Scientist: The target is a phage transcriptional regulator from Arsenophonus: MKSIDKDTPQFTLPSMIPTDIAITLSGKSKALFYYAKRFDPHFPQGVLMQHNGRSRVMYPTAEICQYFKVEA

The starting binder is a nanobody, with both chains numbered sequentially: EVQLVESGGGLVQAGGSLRLSCAASGSISGALAVGWYRQAPGKQRVVVASIVDGRHLFYSNSVKGRFTISRDNAKNTVYLQMNSLKPEDTAVYYCWLMAEDGTDYWGQGTQVTVSS

The predicted pose of the binder on its target:
Amino acid sequence: MKSIDKDTPQFTLPSMIPTDIAITLSGKSKALFYYAKRFDPHFPQGVLMQHNGRSRVMYPTAEICQYFKVEA
Amino acid sequence: EVQLVESGGGLVQAGGSLRLSCAASGSISGALAVGWYRQAPGKQRVVVASIVDGRHLFYSNSVKGRFTISRDNAKNTVYLQMNSLKPEDTAVYYCWLMAEDGTDYWGQGTQVTVSS
Repeated sequence: MKSIDKDTPQFTLPSMIPTDIAITLSGKSKALFYYAKRFDPHFPQGVLMQHNGRSRVMYPTAEICQYFKVEA
Repeated sequence: EVQLVESGGGLVQAGGSLRLSCAASGSISGALAVGWYRQAPGKQRVVVASIVDGRHLFYSNSVKGRFTISRDNAKNTVYLQMNSLKPEDTAVYYCWLMAEDGTDYWGQGTQVTVSS
């Protein structure tokens, strides 16, 4: 039970986010993000999707938050 | 596009040392990561050592304490100093670079053979 929060100002992230937003959310450098992606088999799976008229790799926001121990 | 050329491999007696070099055709200062993989006969290519963000060093457990990765940005060169070599270190060693956009590049490899 969480969303008690009628008083919490929110910018709610979409359920799927592009890589640049995922890196920012992670709190890691771009290099550390990509290194983890390359070598950690538990790293969240990215999905190629159409986003704003372009093909972009997108990540589930929840999985990024869980992996990096951060809150959206 | 980046081209990587390894050198410094060869035959060495167990307990000996070798220093591998990897020359890059372009600047390595913008790379997300650089490092070394190796592939022993009949086995998969595995990472041995990496420099991430130009500052974070990672080593596999099998080489930790014996191998040292370094780089010289002015020469666009990555090094692997290999000390206390064992027969188990026998493999083809590949230089690896992750470019700024996340693209991986590999060299053609250099053979290291450690005899007992």

Where do they meet?

Colleague: On a mostly helical stretch of the target, S29 to F39. Binder S50, V52, F58 and W96 surround target Y35, framework Y37 and V47 cover target F39, and CDR3 reaches target K30, Y34 and R38. All structures and outcomes here come from computation, not experiment. Each design is built on and compared with the best so far, the reference.

Scientist: In CDR3, E100 makes a backbone hydrogen bond to target K30, D101 grazes target Y34, and A99 has no steady partner. How does A99→G/E100→D/D101→A change affinity?

Colleague: Predictions say it rises, making this the reference. D100 forms a salt bridge with target K30, which may explain the gain, though no mutation is isolated. G99 stays free and A101 still grazes target Y34.

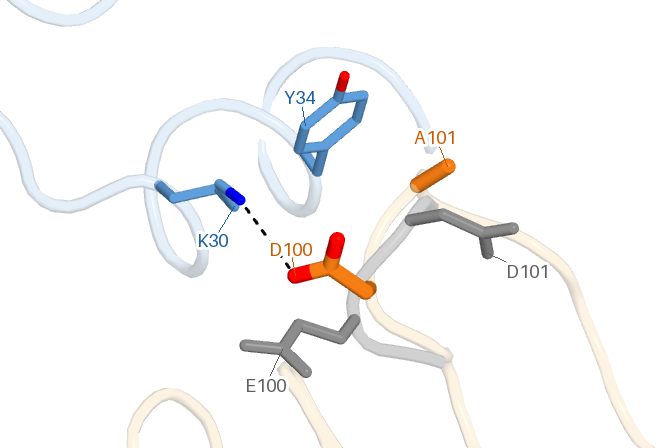
E100→D/D101→A beside target K30 and Y34, with old side chains gray, new ones orange and target residues blue. These views use one predicted model apiece and draw its polar contacts as dashes; some don't hold up in repeat predictions, and the text doesn't count them.

Scientist: W96 rests against target Y35 and F39, while D100 and D104 pair with target K30 and R38. Does W96→E/D100→T/A101→M/D104→Q retain less affinity than the reference?

Colleague: Yes, far less is predicted, and no reliable pose emerges. Placing a charge against aromatic rings while removing two salt bridges is probably costly.

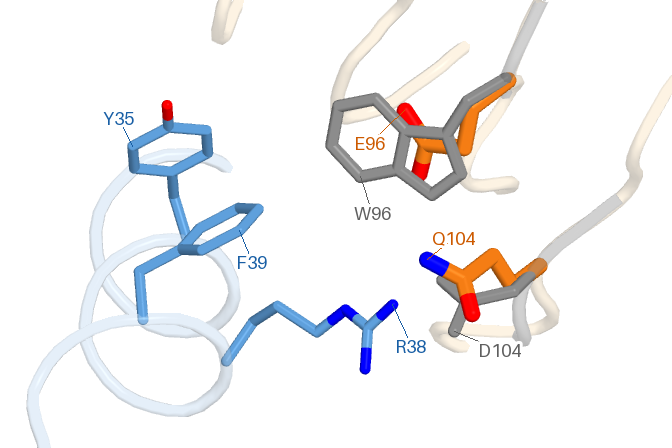
W96→E/D104→Q overlaid on the reference pose, with target Y35, R38 and F39.

Scientist: Binder L32, in CDR1, contacts target K30, A31 and Y34. A33 brushes target Y35, and S50 hydrogen-bonds to it. How's binding affected by L32→P/A33→R/S50→D/D104→E?

Colleague: Very negatively in the model, which cannot place the binder with confidence. Larger, charged residues may crowd target Y35, and proline may distort CDR1.

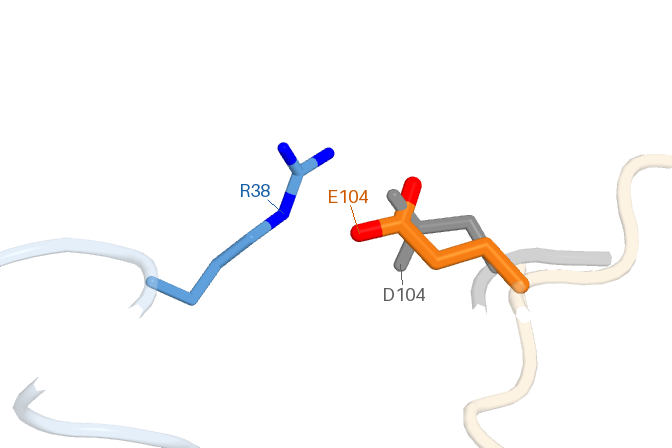
D104→E overlaid on the reference pose, with target R38.

Scientist: At two of those same contacts, what does L32→I/S50→N do to affinity?

Colleague: It is predicted to fall sharply, leaving the pose uncertain. Isoleucine branches nearer the backbone and asparagine is bigger than serine, so either might spoil a close fit.

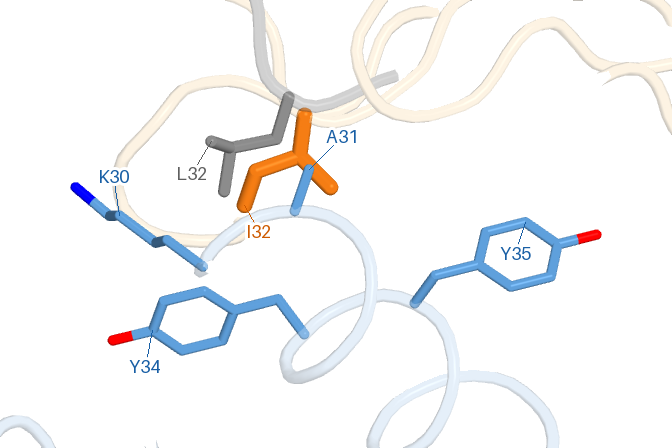
Binder L32→I beside target K30, A31, Y34 and Y35.

Scientist: D100 pairs with target K30, and G102 skims target Y34. Does D100→E/G102→E retain less affinity?

Colleague: No, it is predicted to hold more and becomes the reference. E100 keeps the bridge, while E102 lies against target Y34 and pairs with target K37, the likely benefit. Binder F58 gains contact with target L32, although binder Y37 loses its hydrogen bond to target R38 and M98 leaves target Y34.

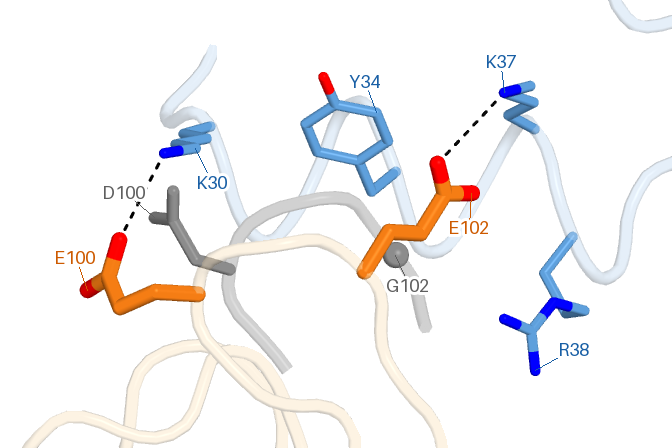
G102→E/D100→E beside target K30, Y34, K37 and R38.

Scientist: In CDR2, H56 and F58 touch target L32, and F58 also meets target Y35. How's binding affected by H56→L/F58→L/E102→K?

Colleague: Very negatively, by prediction. L56 hardly reaches target L32, L58 keeps only target Y35, and K102 has no stable contact. Target K37 plausibly repels the lysine.

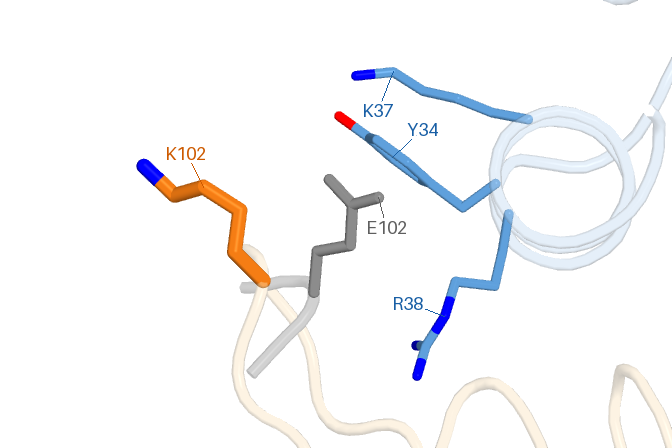
E102→K beside target Y34, K37 and R38.

Scientist: M98 leans on target R38, near E102's bridge to target K37. How does F58→Y/M98→D/E102→L change affinity?

Colleague: Predicted affinity drops steeply, with no dependable pose. Leucine cannot keep the bridge, and aspartate probably cannot replace methionine's packing.

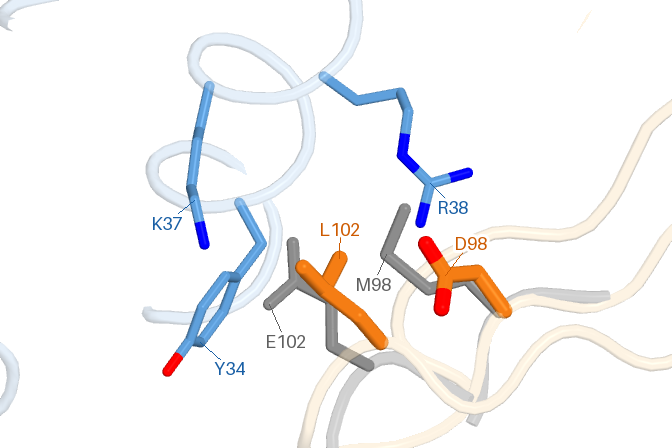
E102→L/M98→D overlaid on the reference pose, with target Y34, K37 and R38.

Scientist: V52 nestles among target A31, L32 and Y35, flanked by the H56 and W96 contacts. Does V52→L/H56→I/W96→M retain less affinity?

Colleague: Yes, much less is expected, and the placement is unresolved. All three replacements are hydrophobic, so shape seems to matter too, perhaps especially tryptophan's broad ring.

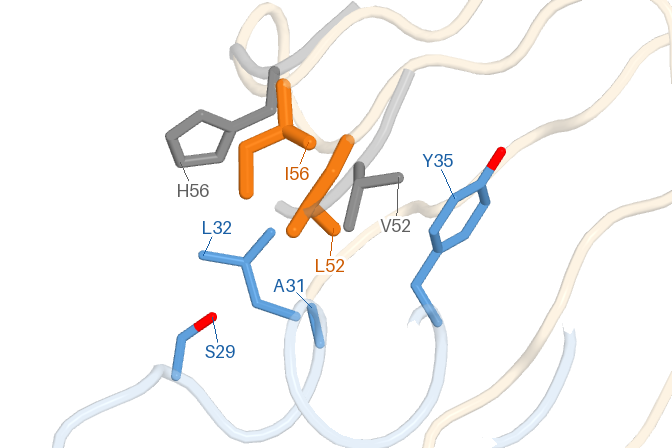
V52→L/H56→I overlaid on the reference pose, with target A31, L32 and Y35.

Scientist: D53 hydrogen-bonds to target S29 and touches target A31. How's binding affected by S50→P/D53→Y/F58→H/D104→F?

Colleague: Very negatively in the prediction, which settles on no pose. The side chains that bonded to target S29, Y35 and R38 all go at once, a likely cause.

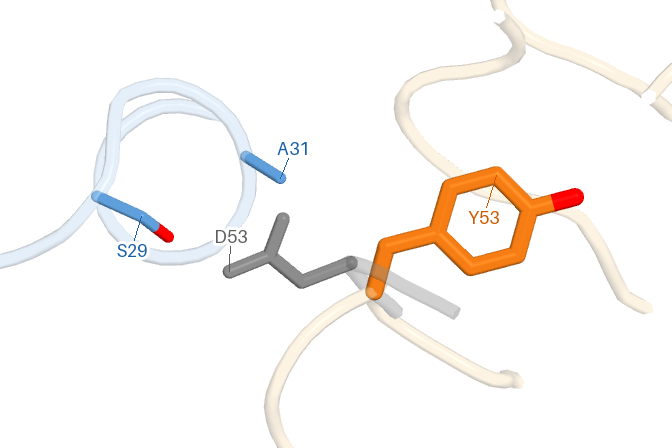
D53→Y overlaid on the reference pose, with target S29 and A31.

Scientist: F58 and W96 flank target Y35, while E102 and D104 pair with target K37 and R38. How does F58→Y/W96→L/E102→W/D104→N change affinity?

Colleague: A large loss is predicted, without a trustworthy pose. New bulk at 102 presumably cannot make up for two charges and the ring at 96.

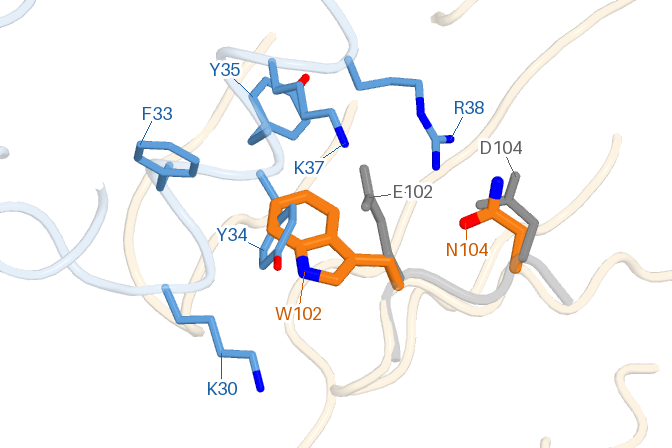
E102→W/D104→N overlaid on the reference pose, with target Y34, K37 and R38.

Scientist: V52 touches target A31, L32 and Y35, and E100 pairs with target K30. Does V52→I/E100→D retain less affinity?

Colleague: Yes, less is predicted. I52 keeps valine's partners, but D100 scarcely reaches target K30. F58 loses both its contacts, while A33 and M98 pick up target Y35 and Y34, respectively. Aspartate has made the bridge before, so isoleucine may be shifting the fit.

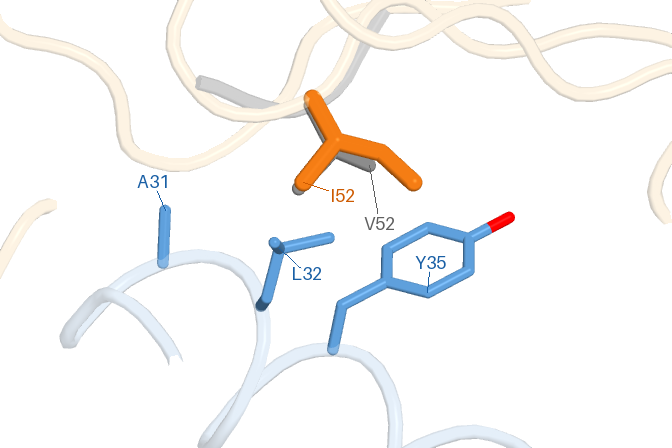
V52→I beside target A31, L32 and Y35.

Scientist: S50, V52 and W96 all meet target Y35, and H56 meets target L32. How's binding affected by S50→D/V52→I/H56→R/W96→P?

Colleague: Very negatively, as modelled, with no clear docking position. Adding an acid and removing tryptophan probably dismantles the pocket for target Y35.

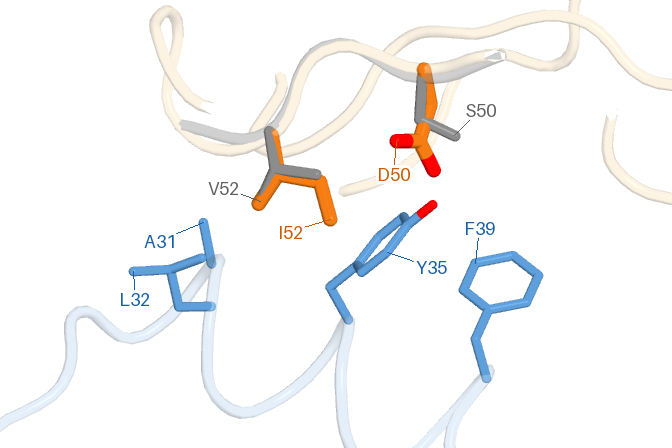
V52→I/S50→D overlaid on the reference pose, with target A31, L32, Y35 and F39.

Scientist: H56 and F58 cover target L32, and E100 and E102 pair with the target's lysines. How does H56→I/F58→L/E100→N/E102→V change affinity?

Colleague: It is predicted to decline. I56 touches target L32, L58 only target Y35, and N100 makes a backbone hydrogen bond to target K30. V102 contacts target Y34, which binder L32 leaves. Losing both salt bridges may be responsible.

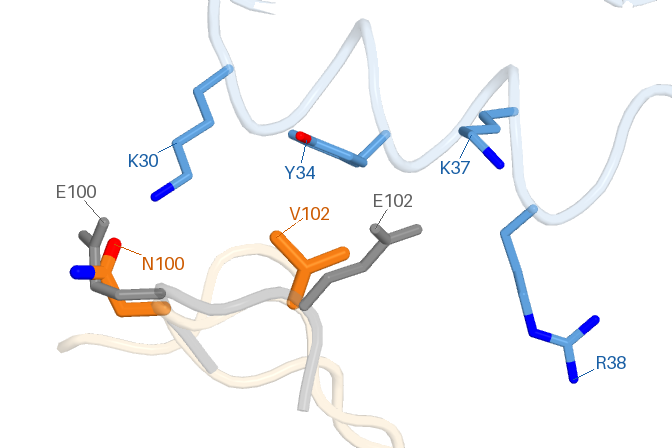
E102→V/E100→N beside target K30, Y34, K37 and R38.

Scientist: Binder L32 shares target K30 with E100, and target Y34 with E102. Does L32→F/E100→M/E102→Q retain less affinity?

Colleague: Yes, far less by computation, and its contacts cannot be trusted. Two charges disappear, and phenylalanine may be too bulky.

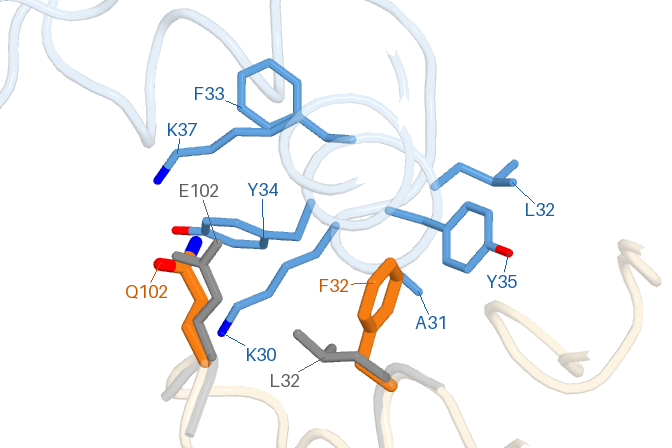
Binder L32→F/E102→Q overlaid on the reference pose, with target K30, A31, Y34 and K37.

Scientist: Binder L32 and E102 hold target Y34, H56 target L32, and W96 target Y35 and F39. How's binding affected by L32→F/H56→F/W96→M/E102→L?

Colleague: Very negatively, the model suggests, with no convincing pose. Extra hydrophobic surface apparently cannot replace fitted shapes and a charge pair.

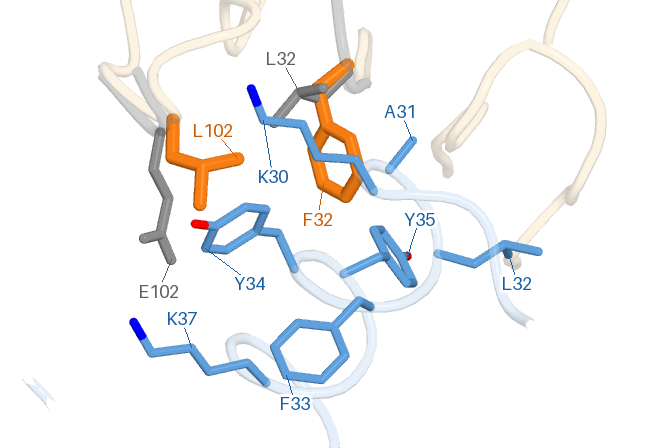
Binder L32→F/E102→L overlaid on the reference pose, with target K30, A31, Y34 and K37.

Scientist: H56 and F58 contact target L32, E100 pairs with target K30, and A101 is now free. How does H56→P/F58→Y/E100→D/A101→D change affinity?

Colleague: It is predicted to rise, giving a new reference. P56 and D101 have no lasting contacts, Y58 only brushes target Y35, D100 makes just a backbone hydrogen bond to target K30, and D53 leaves target A31. None of that explains a gain. However, L57 now packs against target L32 and Y35, and A33 against target Y35, so proline may reshape CDR2 helpfully.

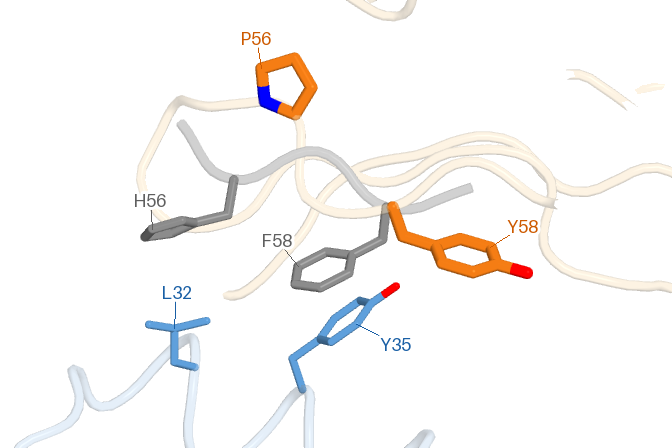
F58→Y/H56→P beside target L32 and Y35.

Scientist: Alongside those A33 and L57 contacts, binder L32 meets target K30, A31 and Y34, and D53 bonds to target S29. Does L32→R/A33→N/D53→S/L57→P retain less affinity?

Colleague: Yes, a great deal less is predicted, and the pose is undetermined. Hydrophobic packing is probably lost, and target K30 may repel the arginine.

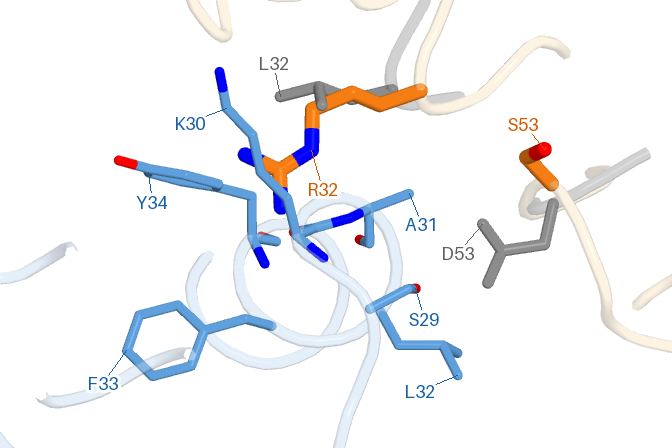
Binder L32→R/D53→S overlaid on the reference pose, with target S29, K30, A31 and Y34.

Scientist: Which design is best overall?

Colleague: The one carrying H56→P/F58→Y/A99→G/E100→D/G102→E, with D101 restored. Its predicted binding is far better than the start's, with moderate confidence in the interface: EVQLVESGGGLVQAGGSLRLSCAASGSISGALAVGWYRQAPGKQRVVVASIVDGRPLYYSNSVKGRFTISRDNAKNTVYLQMNSLKPEDTAVYYCWLMGDDETDYWGQGTQVTVSS

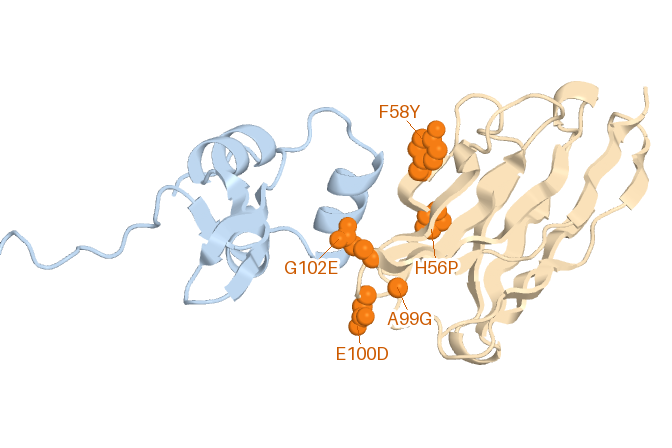
The final complex, with the target pale blue, the binder pale orange and side chains changed from the start as orange spheres.

Scientist: What does this target want from a binder?

Colleague: The predictions favor close packing bordered by acids. Binder W96, small A33 and S50, and aliphatic V52 and L57 enclose target Y35. Binder Y37 and V47 cover target F39, and binder L32 meets target A31 and Y34. E102 and D104 pair with target K37 and R38, M98 packs beside that arginine, and D53 hydrogen-bonds to target S29. Either acid can serve at binder position 100, and positions 56, 58, 99 and 101 allow some change.

They disfavor designs that lose W96, neutralize or reverse the acids at 102 and 104, or replace binder L32 or S50. Those mutations always come with others, so each individual warning is an inference.